# Substitutions in a minibinder against a YceI-like protein

The target is a lipid/polyisoprenoid-binding YceI-like domain-containing protein from Amycolatopsis.

Target sequence: MPAETRFLPAAGDLALADPSSMDIDGRYTVRPGRCVTELTTRLFGIRWPHARLTVDHAVFTVSAEGATLAVELATASLRTPFPLPAKVVTGQGGLCAGESPSLGFTSDEVRIQDGVHITGRVAIGDSARDLVLDGELRHPERGHVILWLRGTLPPPRRPLRTGNPIVRLLARRPIRVEFAAEFVR

Starting binder sequence: DDDDEEEEAIRELARKKAAQMSRLERAARRALDDGVSLDEAMRQLLQLAQNLPLVSDAEVLEVLYETFGIDPDDDEFRLRFMEAASAVLEEAR

Computed backbone of the complex, before any changes:
């Protein structure tokens, strides 16, 4: 505010086109090894155990009619930060059903304005959950897009019953999702 | 009862998390004292965090901000961090 009223910029000083007017249209696929998904919970204001998952495949499209995002996660790369049986987290009705199930996200709507706002659904086994992602799009050079997205999955409707107090506490908490990936055209 | 068990489990986790965060913070100070480049410090801390299950990548980033005096609004630094985190995760795969 004060800086703008002090010196009116010349047209050249505002010369850069709106970044949204750069040629970002196209179909982008995730760059192998340039992606990470992190899952955490919050309990009593502290970040607690998380999983890290790699991305098997992802596609991000931008056109005049809108944008879409689709992501497939590699559930076999799931790690748990606790000395817990991995099958309690991965195979018994937790986040990932079975030994090697796919997790997928498909967008319903993508808005790219001052940031990125995506609504869509996560497919987990036979069920689907709504997920809203908010974050940033960076366009460091032509043909490259970086998305940094955050969201929260609501708690599972059928939490795993267990005698382990750590698993019991976490089974009723929302899961925070952080997704970061470099996409190339 | 269940409330007492939950409180004790949470205290144990908090102690473990504090110890893991302390290991990360000490490694960051060592990298700073040794004059390690910022990119190499990122890599070292992210690699260490692979063995610290109670430390998130966001917390590694926060430790880097604090230890190296980096502006948290520096978008270019966050981008480099995200690229380093992806690279470390791929190497562990």
């Amino acid at each position: 505010m004060p800086a703008e009223t002090r010196f009116l910029p010349a047209a050249g000083d505002l010369a850069l086109a709106d970044p949204s007017s750069m040629d970002i249209d196209g179909r982008y696929t995730v760059r192998p090894g340039r992606c990470v998904t992190e899952l955490t919970t919050r309990l009593f204001g502290i970040r607690w155990p998380h999983a890290r998952l790699t991305v098997d495949h992802a596609v991000f499209t931008v056109s005049a009619e809108g944008a879409t995002l689709a992501v497939e996660l590699a559930t076999a790369s799931l790690r748990t930060p606790f000395p817990l049986p991995a099958k309690v987290v991965t195979g018994q009705g937790g986040l990932c059903a079975g030994e090697s199930p796919s997790l997928g996200f498909t967008s319903d709507e993508v808005r790219i304005q001052d940031g990125v706002h995506i609504t869509g659904r996560v497919a987990i086994g036979d069920s689907a959950r709504d997920l809203v992602l908010d974050g940033e799009l960076r366009h460091p050079e032509r043909g490259h897009v970086i998305l940094w997205l955050r969201g929260t999955l609501p708690p599972p409707r059928r939490p795993l019953r267990t005698g382990n107090p750590i698993v019991r506490l976490l089974a009723r908490r929302p899961i925070r999702v952080e997704f970061a990936a470099e996409f190339v055209r | 009862d269940d409330d007492d068990e939950e409180e004790e489990a949470i205290r144990e986790l908090a102690r473990k998390k504090a110890a893991q965060m302390s290991r990360l913070e000490r490694a960051a100070r060592r990298a700073l004292d040794d004059g390690v480049s910022l990119d190499e410090a990122m890599r070292q801390l992210l690699q260490l965090a692979q063995n610290l299950p109670l430390v998130s990548d966001a917390e590694v980033l926060e430790v880097l901000y604090e230890t190296f005096g980096i502006d948290p609004d520096d978008d270019e630094f966050r981008l480099r961090f995200m690229e380093a985190a992806s690279a470390v995760l791929e190497e562990a795969r």

All structures and binding outcomes here are computed predictions, with no experimental measurement behind them.

## 1. E59M, L79F and E83Y

In the starting binder, E59 in helix 3 packs against target R47. In helix 4, L79 rests on target I146 and E83 grazes target R34. Following E59M, L79F and E83Y, the binder is predicted to bind more weakly, and the parent stays.

The mutant has no reliable pose from which to read contacts. Removing acidic side chains near target arginines may be costly, but no single substitution can be blamed.

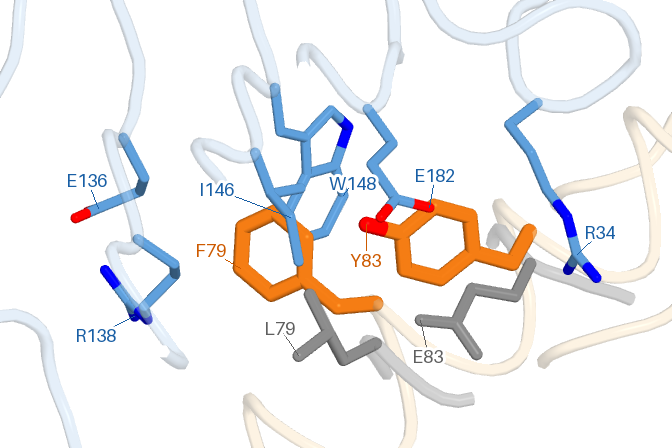
E83Y and L79F near target R34, I146 and W148, with old side chains in gray, new ones in orange and target residues in blue. Only one of the repeated predictions is pictured each time, with dashes for its possible hydrogen bonds; the text goes by what most predictions agree on, which may be fewer bonds.

## 2. S56Y

Binder S56, in the loop before helix 3, lies at the edge of contact with target E38, T40, R47 and R52. The prediction for S56Y is that binding is down, so it is dropped.

The model cannot place this mutant with confidence. A tyrosine ring may be too large for a position so closely surrounded by the target.

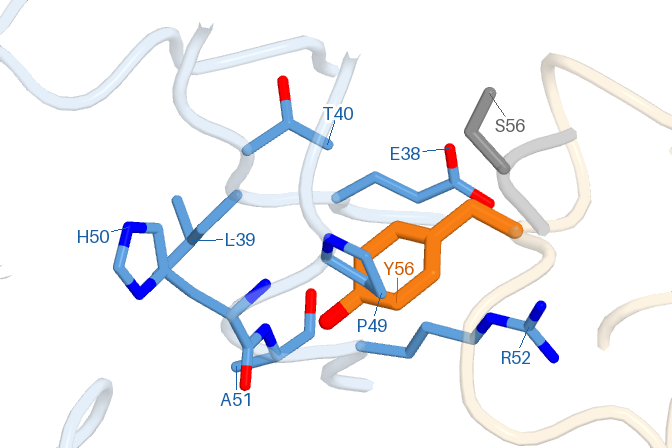
S56Y beside target E38, T40, P49 and R52.

## 3. E59D

Binder E59 packs against target R47 without forming a salt bridge. Variant E59D behaves as an improved binder in the model and becomes the parent.

D59 forms a salt bridge with R47, and binder A58 now packs on the same arginine. Aspartate keeps the charge but is one methylene shorter, which probably positions its carboxylate better against the guanidinium group.

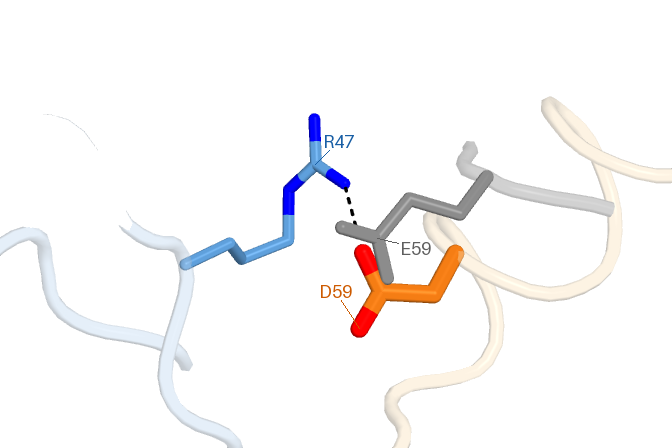
E59D beside target R47.

## 4. A14V

Binder A14, in helix 1, only just reaches target I46 and W48. Following A14V, predicted binding is about as strong as before, and the parent is unchanged.

The larger valine packs on both hydrophobic residues, while binder M82 loses contact with target R34 and C35. The gain in helix 1 may be offset by losses in helix 4.

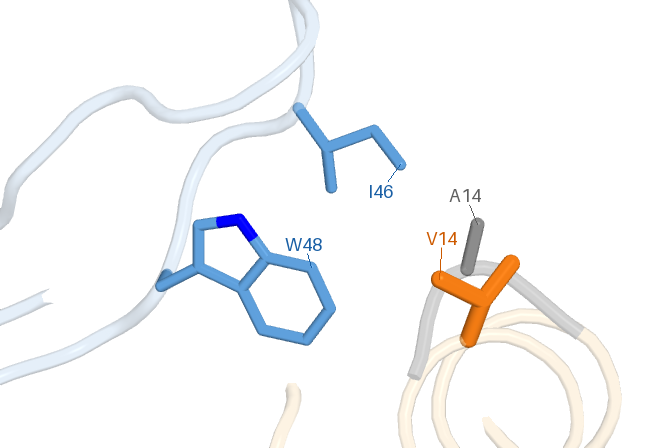
A14V beside target I46 and W48.

## 5. I10V, D59Y and L79F

Binder I10, in helix 1, packs on target F44 and L169, D59 pairs with target R47, and L79 contacts target I146. For I10V, D59Y and L79F together, computed binding is sharply down, and the parent stays.

No dependable pose emerges. Tyrosine cannot keep the salt bridge at position 59, and valine offers less hydrophobic surface than isoleucine. L79F again appears in a weaker mutant, but its own effect is not isolated.

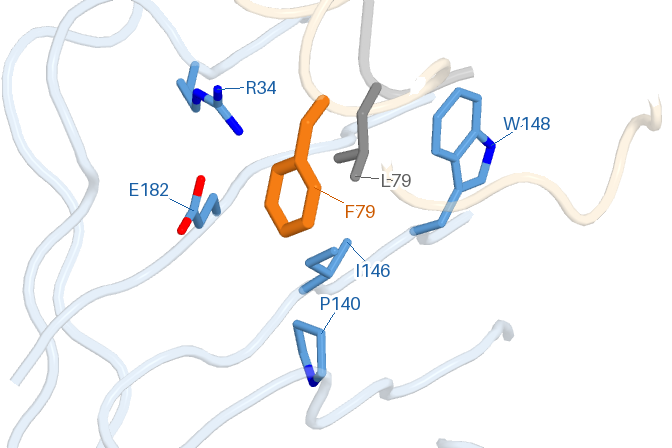
L79F near target I146, W148 and P140.

## 6. A9L, A14E, K17F and E62L

In binder helix 1, A9 grazes target I166, A14 lightly touches target I46 and W48, and K17 packs on those two while hydrogen bonding to the backbone of target R47. Binder E62, in helix 3, forms a salt bridge with R47. The mutant carrying A9L, A14E, K17F and E62L is modelled as a severely compromised binder and is discarded.

Its pose is too uncertain to interpret. The new side chains cannot make the parent's polar bonds to R47, and A14E puts a charge beside hydrophobic residues, so several causes are plausible.

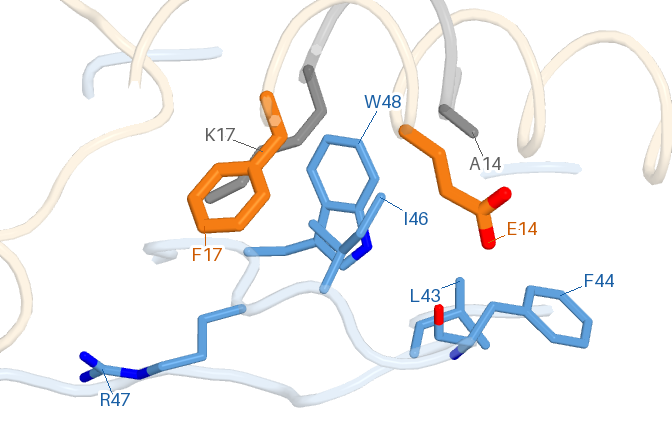
K17F and A14E near target I46, R47 and W48.

## 7. L79Q

Binder L79 makes a hydrophobic contact with target I146. Following L79Q, the binder is expected to bind more weakly, so leucine is retained.

Q79 still packs on I146, but binder L89, E90 and R93, at the end of helix 4, lose contacts. A polar amide is probably a poorer partner than leucine for this nonpolar surface.

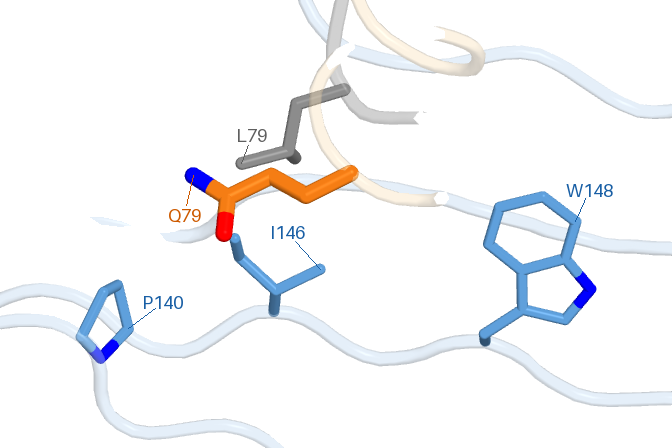
L79Q near target I146, W148 and P140.

## 8. A14V, S56A, D57Y and M82F

Binder A14 and S56 make only marginal contacts. D57, at the start of helix 3, forms a salt bridge with target R52 but also sits near the like-charged target E38. M82, in helix 4, packs on target R34, C35, A180 and A181. With A14V, S56A, D57Y and M82F, predicted binding is up, and all four are carried forward.

V14 packs on target I46 and W48, A56 on target R47, and binder F82 on target W148 and A180. Y57 gives up the salt bridge but keeps the packing on E38 and R52 and the backbone hydrogen bond to E38. Relief of charge repulsion and aromatic packing may both help. A14V alone made little difference, which points toward the other substitutions without separating them.

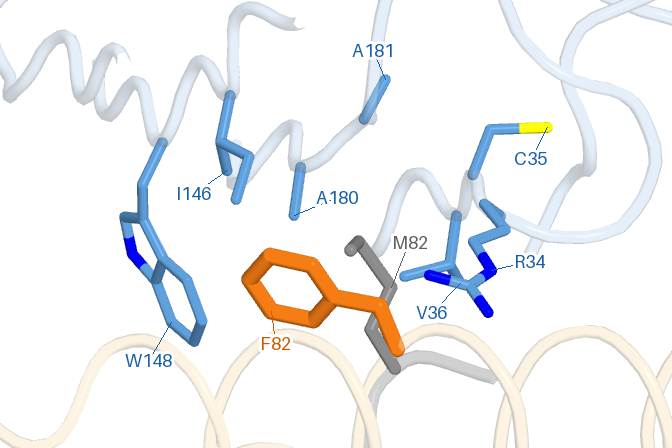
M82F among target R34, C35, W148, A180 and A181.

## 9. E83D, S86T and L89N

In binder helix 4, E83 forms a salt bridge with target R34, S86 hydrogen bonds to the backbone of target C35, and L89 packs on target R52, L53, T54 and R79. The mutant with E83D, S86T and L89N is predicted to be a greatly improved binder and becomes the parent.

D83 keeps the salt bridge, while T86 packs on R34 and hydrogen bonds to it. N89 merely brushes target C35 and V36. Binder F82 gains target R34 and I146, and binder Y57 gains target V36. Helix 4 appears to settle more closely around R34, although the individual contributions are unresolved.

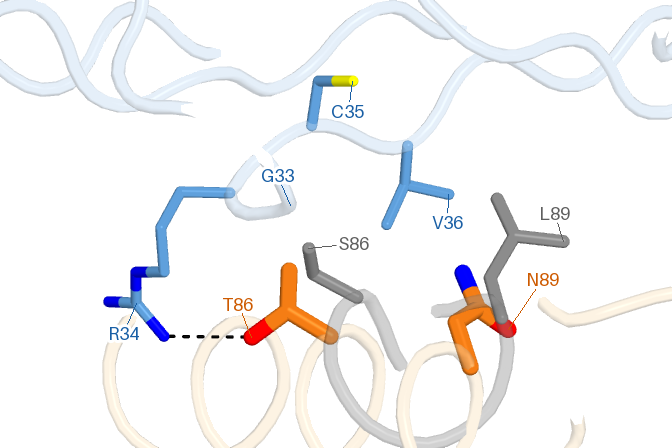
S86T and L89N near target G33, R34, C35 and V36, with the old binder laid onto the new pose.

## 10. E62D, F82Y and E90I

Binder E62 pairs with target R47, and binder F82 packs on target R34, I146, W148 and A180 to E182. E90, late in helix 4, grazes target G33. Following E62D, F82Y and E90I, computed binding is much weaker, and the parent stays.

D62 retains the salt bridge and I90 packs on target G33 and R34, but Y82 keeps only W148 and A180. The added hydroxyl may fit poorly, or losing a negative charge near R34 may matter; this mutant cannot distinguish them.

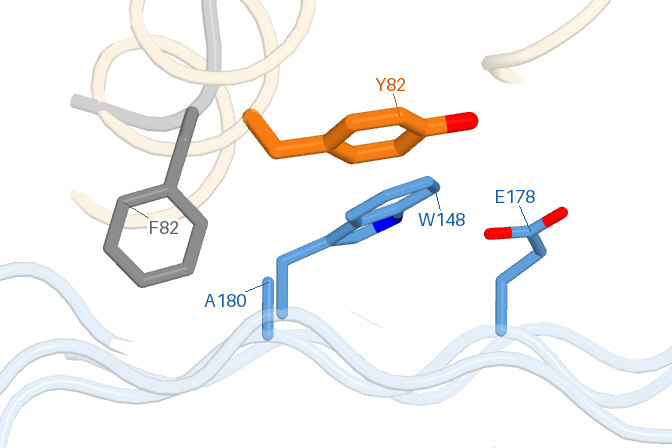
F82Y near target W148, E178 and A180, with the old binder laid onto the new pose.

## 11. E90R

Binder E90 has only a glancing contact with target G33. The prediction for E90R is that binding is steeply down, so glutamate remains.

R90 packs on G33 but brings positive charge close to target R34, and binder F82 loses target R34, I146 and A181. Repulsion is a likely contributor. Both replacements tried at position 90 remove the acid, which may help near R34 even without a salt bridge.

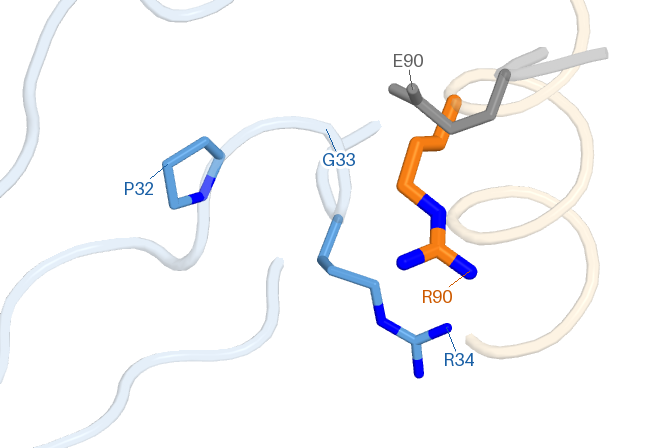
E90R beside target P32, G33 and R34.

## 12. D59E

Binder D59 forms a salt bridge with target R47. Variant D59E behaves as a heavily compromised binder in the model and is not kept.

E59 packs on R47 without the salt bridge, as in the starting design. Together with mutant 3, this suggests that side-chain length matters as well as charge. Binder F82 loses the same contacts as with E90R, so that change may reflect a general resettling of the binder.

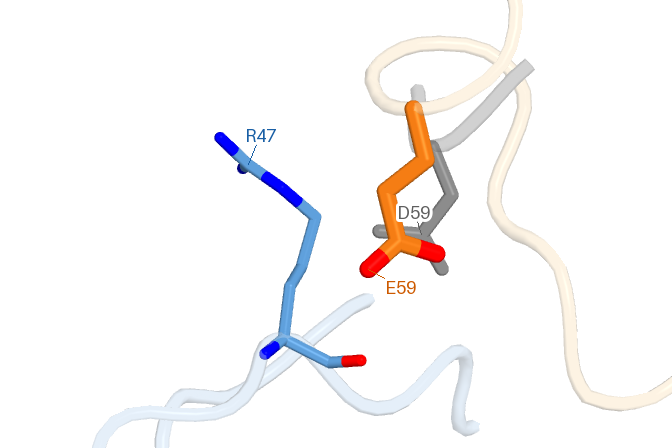
D59E beside target R47.

## 13. L13E

Binder L13, in helix 1, packs on target W48 and I166. Following L13E, the binder is predicted to bind far more weakly, and the parent is unchanged.

E13 touches the same residues, and the contacts of binder F82 again thin out. Placing a carboxylate against nonpolar side chains probably costs hydration without supplying a charged partner.

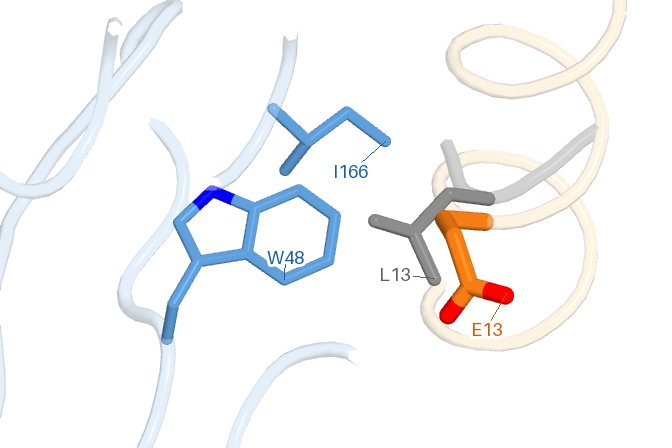
L13E beside target W48 and I166.

## 14. K17D

Binder K17 lies along target I46 and W48 and donates a hydrogen bond to the backbone of target R47. For K17D, modelled binding is strongly down, so lysine stays.

D17 keeps only the I46 contact, and binder L13 loses target I166. Lysine likely suits this site because its long aliphatic stem packs while its amine reaches the backbone. Aspartate has neither that reach nor a donor group.

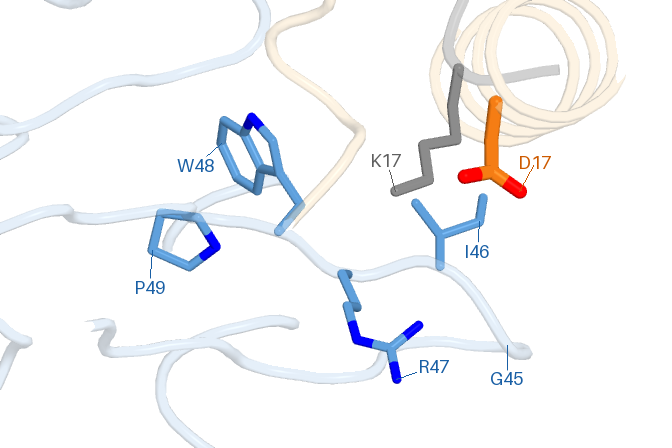
K17D near target I46, R47 and W48.

## 15. L79R

In the current parent, binder L79 packs on target R138 and I146. Variant L79R is predicted to be a much poorer binder and is set aside.

The new arginine forms a salt bridge with target E136 and packs on target R138 and W148, but it shares the charge of R138 and leaves I146. The pose shifts, and helix 1 loses contacts with target F44, P165 and I166. As with L79Q, a polar side chain seems ill suited here.

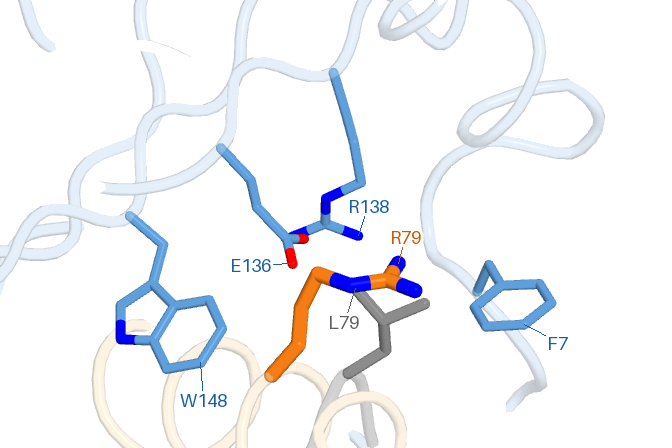
L79R near target E136, R138 and W148, with the old binder laid onto the new pose.

## 16. L61R

Binder L61, in helix 3, makes only slight contact with target W148. Following L61R, the binder is predicted to bind more strongly, and the substitution is kept.

R61 forms a salt bridge with target E178, and binder L79 exchanges its contact with target R138 for one with W148. The gain probably comes from turning an underused position into a charge pair.

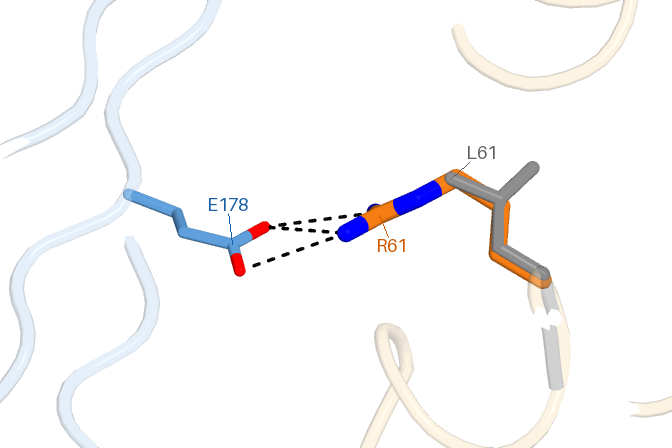
L61R beside target E178, with the old binder laid onto the new pose.

## Final design and preferences of the target

The best design is mutant 16, which carries A14V, S56A, D57Y, E59D, L61R, M82F, E83D, S86T and L89N. Its interface is modelled with confidence, and its predicted binding is far stronger than that of the starting design.

Final binder sequence: DDDDEEEEAIRELVRKKAAQMSRLERAARRALDDGVSLDEAMRQLLQLAQNLPLVAYADVREVLYETFGIDPDDDEFRLRFFDAATAVNEEAR

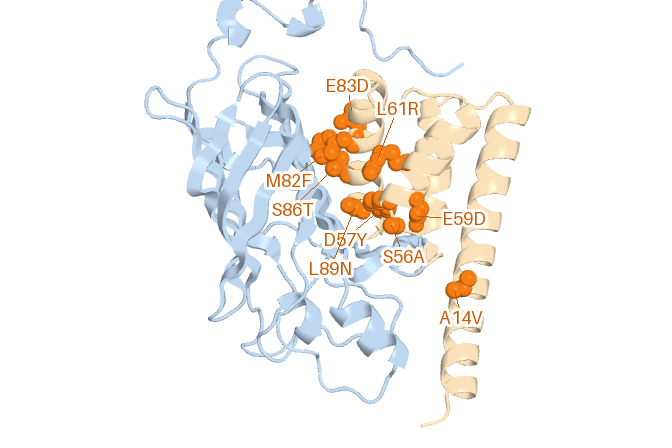
The final complex, with the target in pale blue, the binder in pale orange and side chains that differ from the start as orange spheres.

In binder helix 1, the predictions favor nonpolar side chains at I10 and L13 against the target patch of F44, W48 and I166, with K17 reaching the backbone of target R47. Alanine and valine serve about equally at position 14.

Around helix 3, they favor a small residue at binder position 56 and acids facing target R47, with aspartate preferred to glutamate at 59 and glutamate retained at 62. Binder R61 pairs with target E178. Y57 packs on target V36 and R52, though it was never tested alone.

In helix 4, the favored design keeps binder L79 on target W148 and binder F82 against target I146 and A180 to E182. Binder D83 and T86 engage target R34, with E90 nearby; the support for F82, D83 and T86 comes from combined substitutions. Binder D75 and R78, never varied, pair with target R138 and E136, respectively.

The predictions disfavor acids at binder positions 13 and 17, tyrosine at 56, polar or charged residues at 79, and positive charge at 90. An added contact or salt bridge is not enough when it disturbs the packing elsewhere.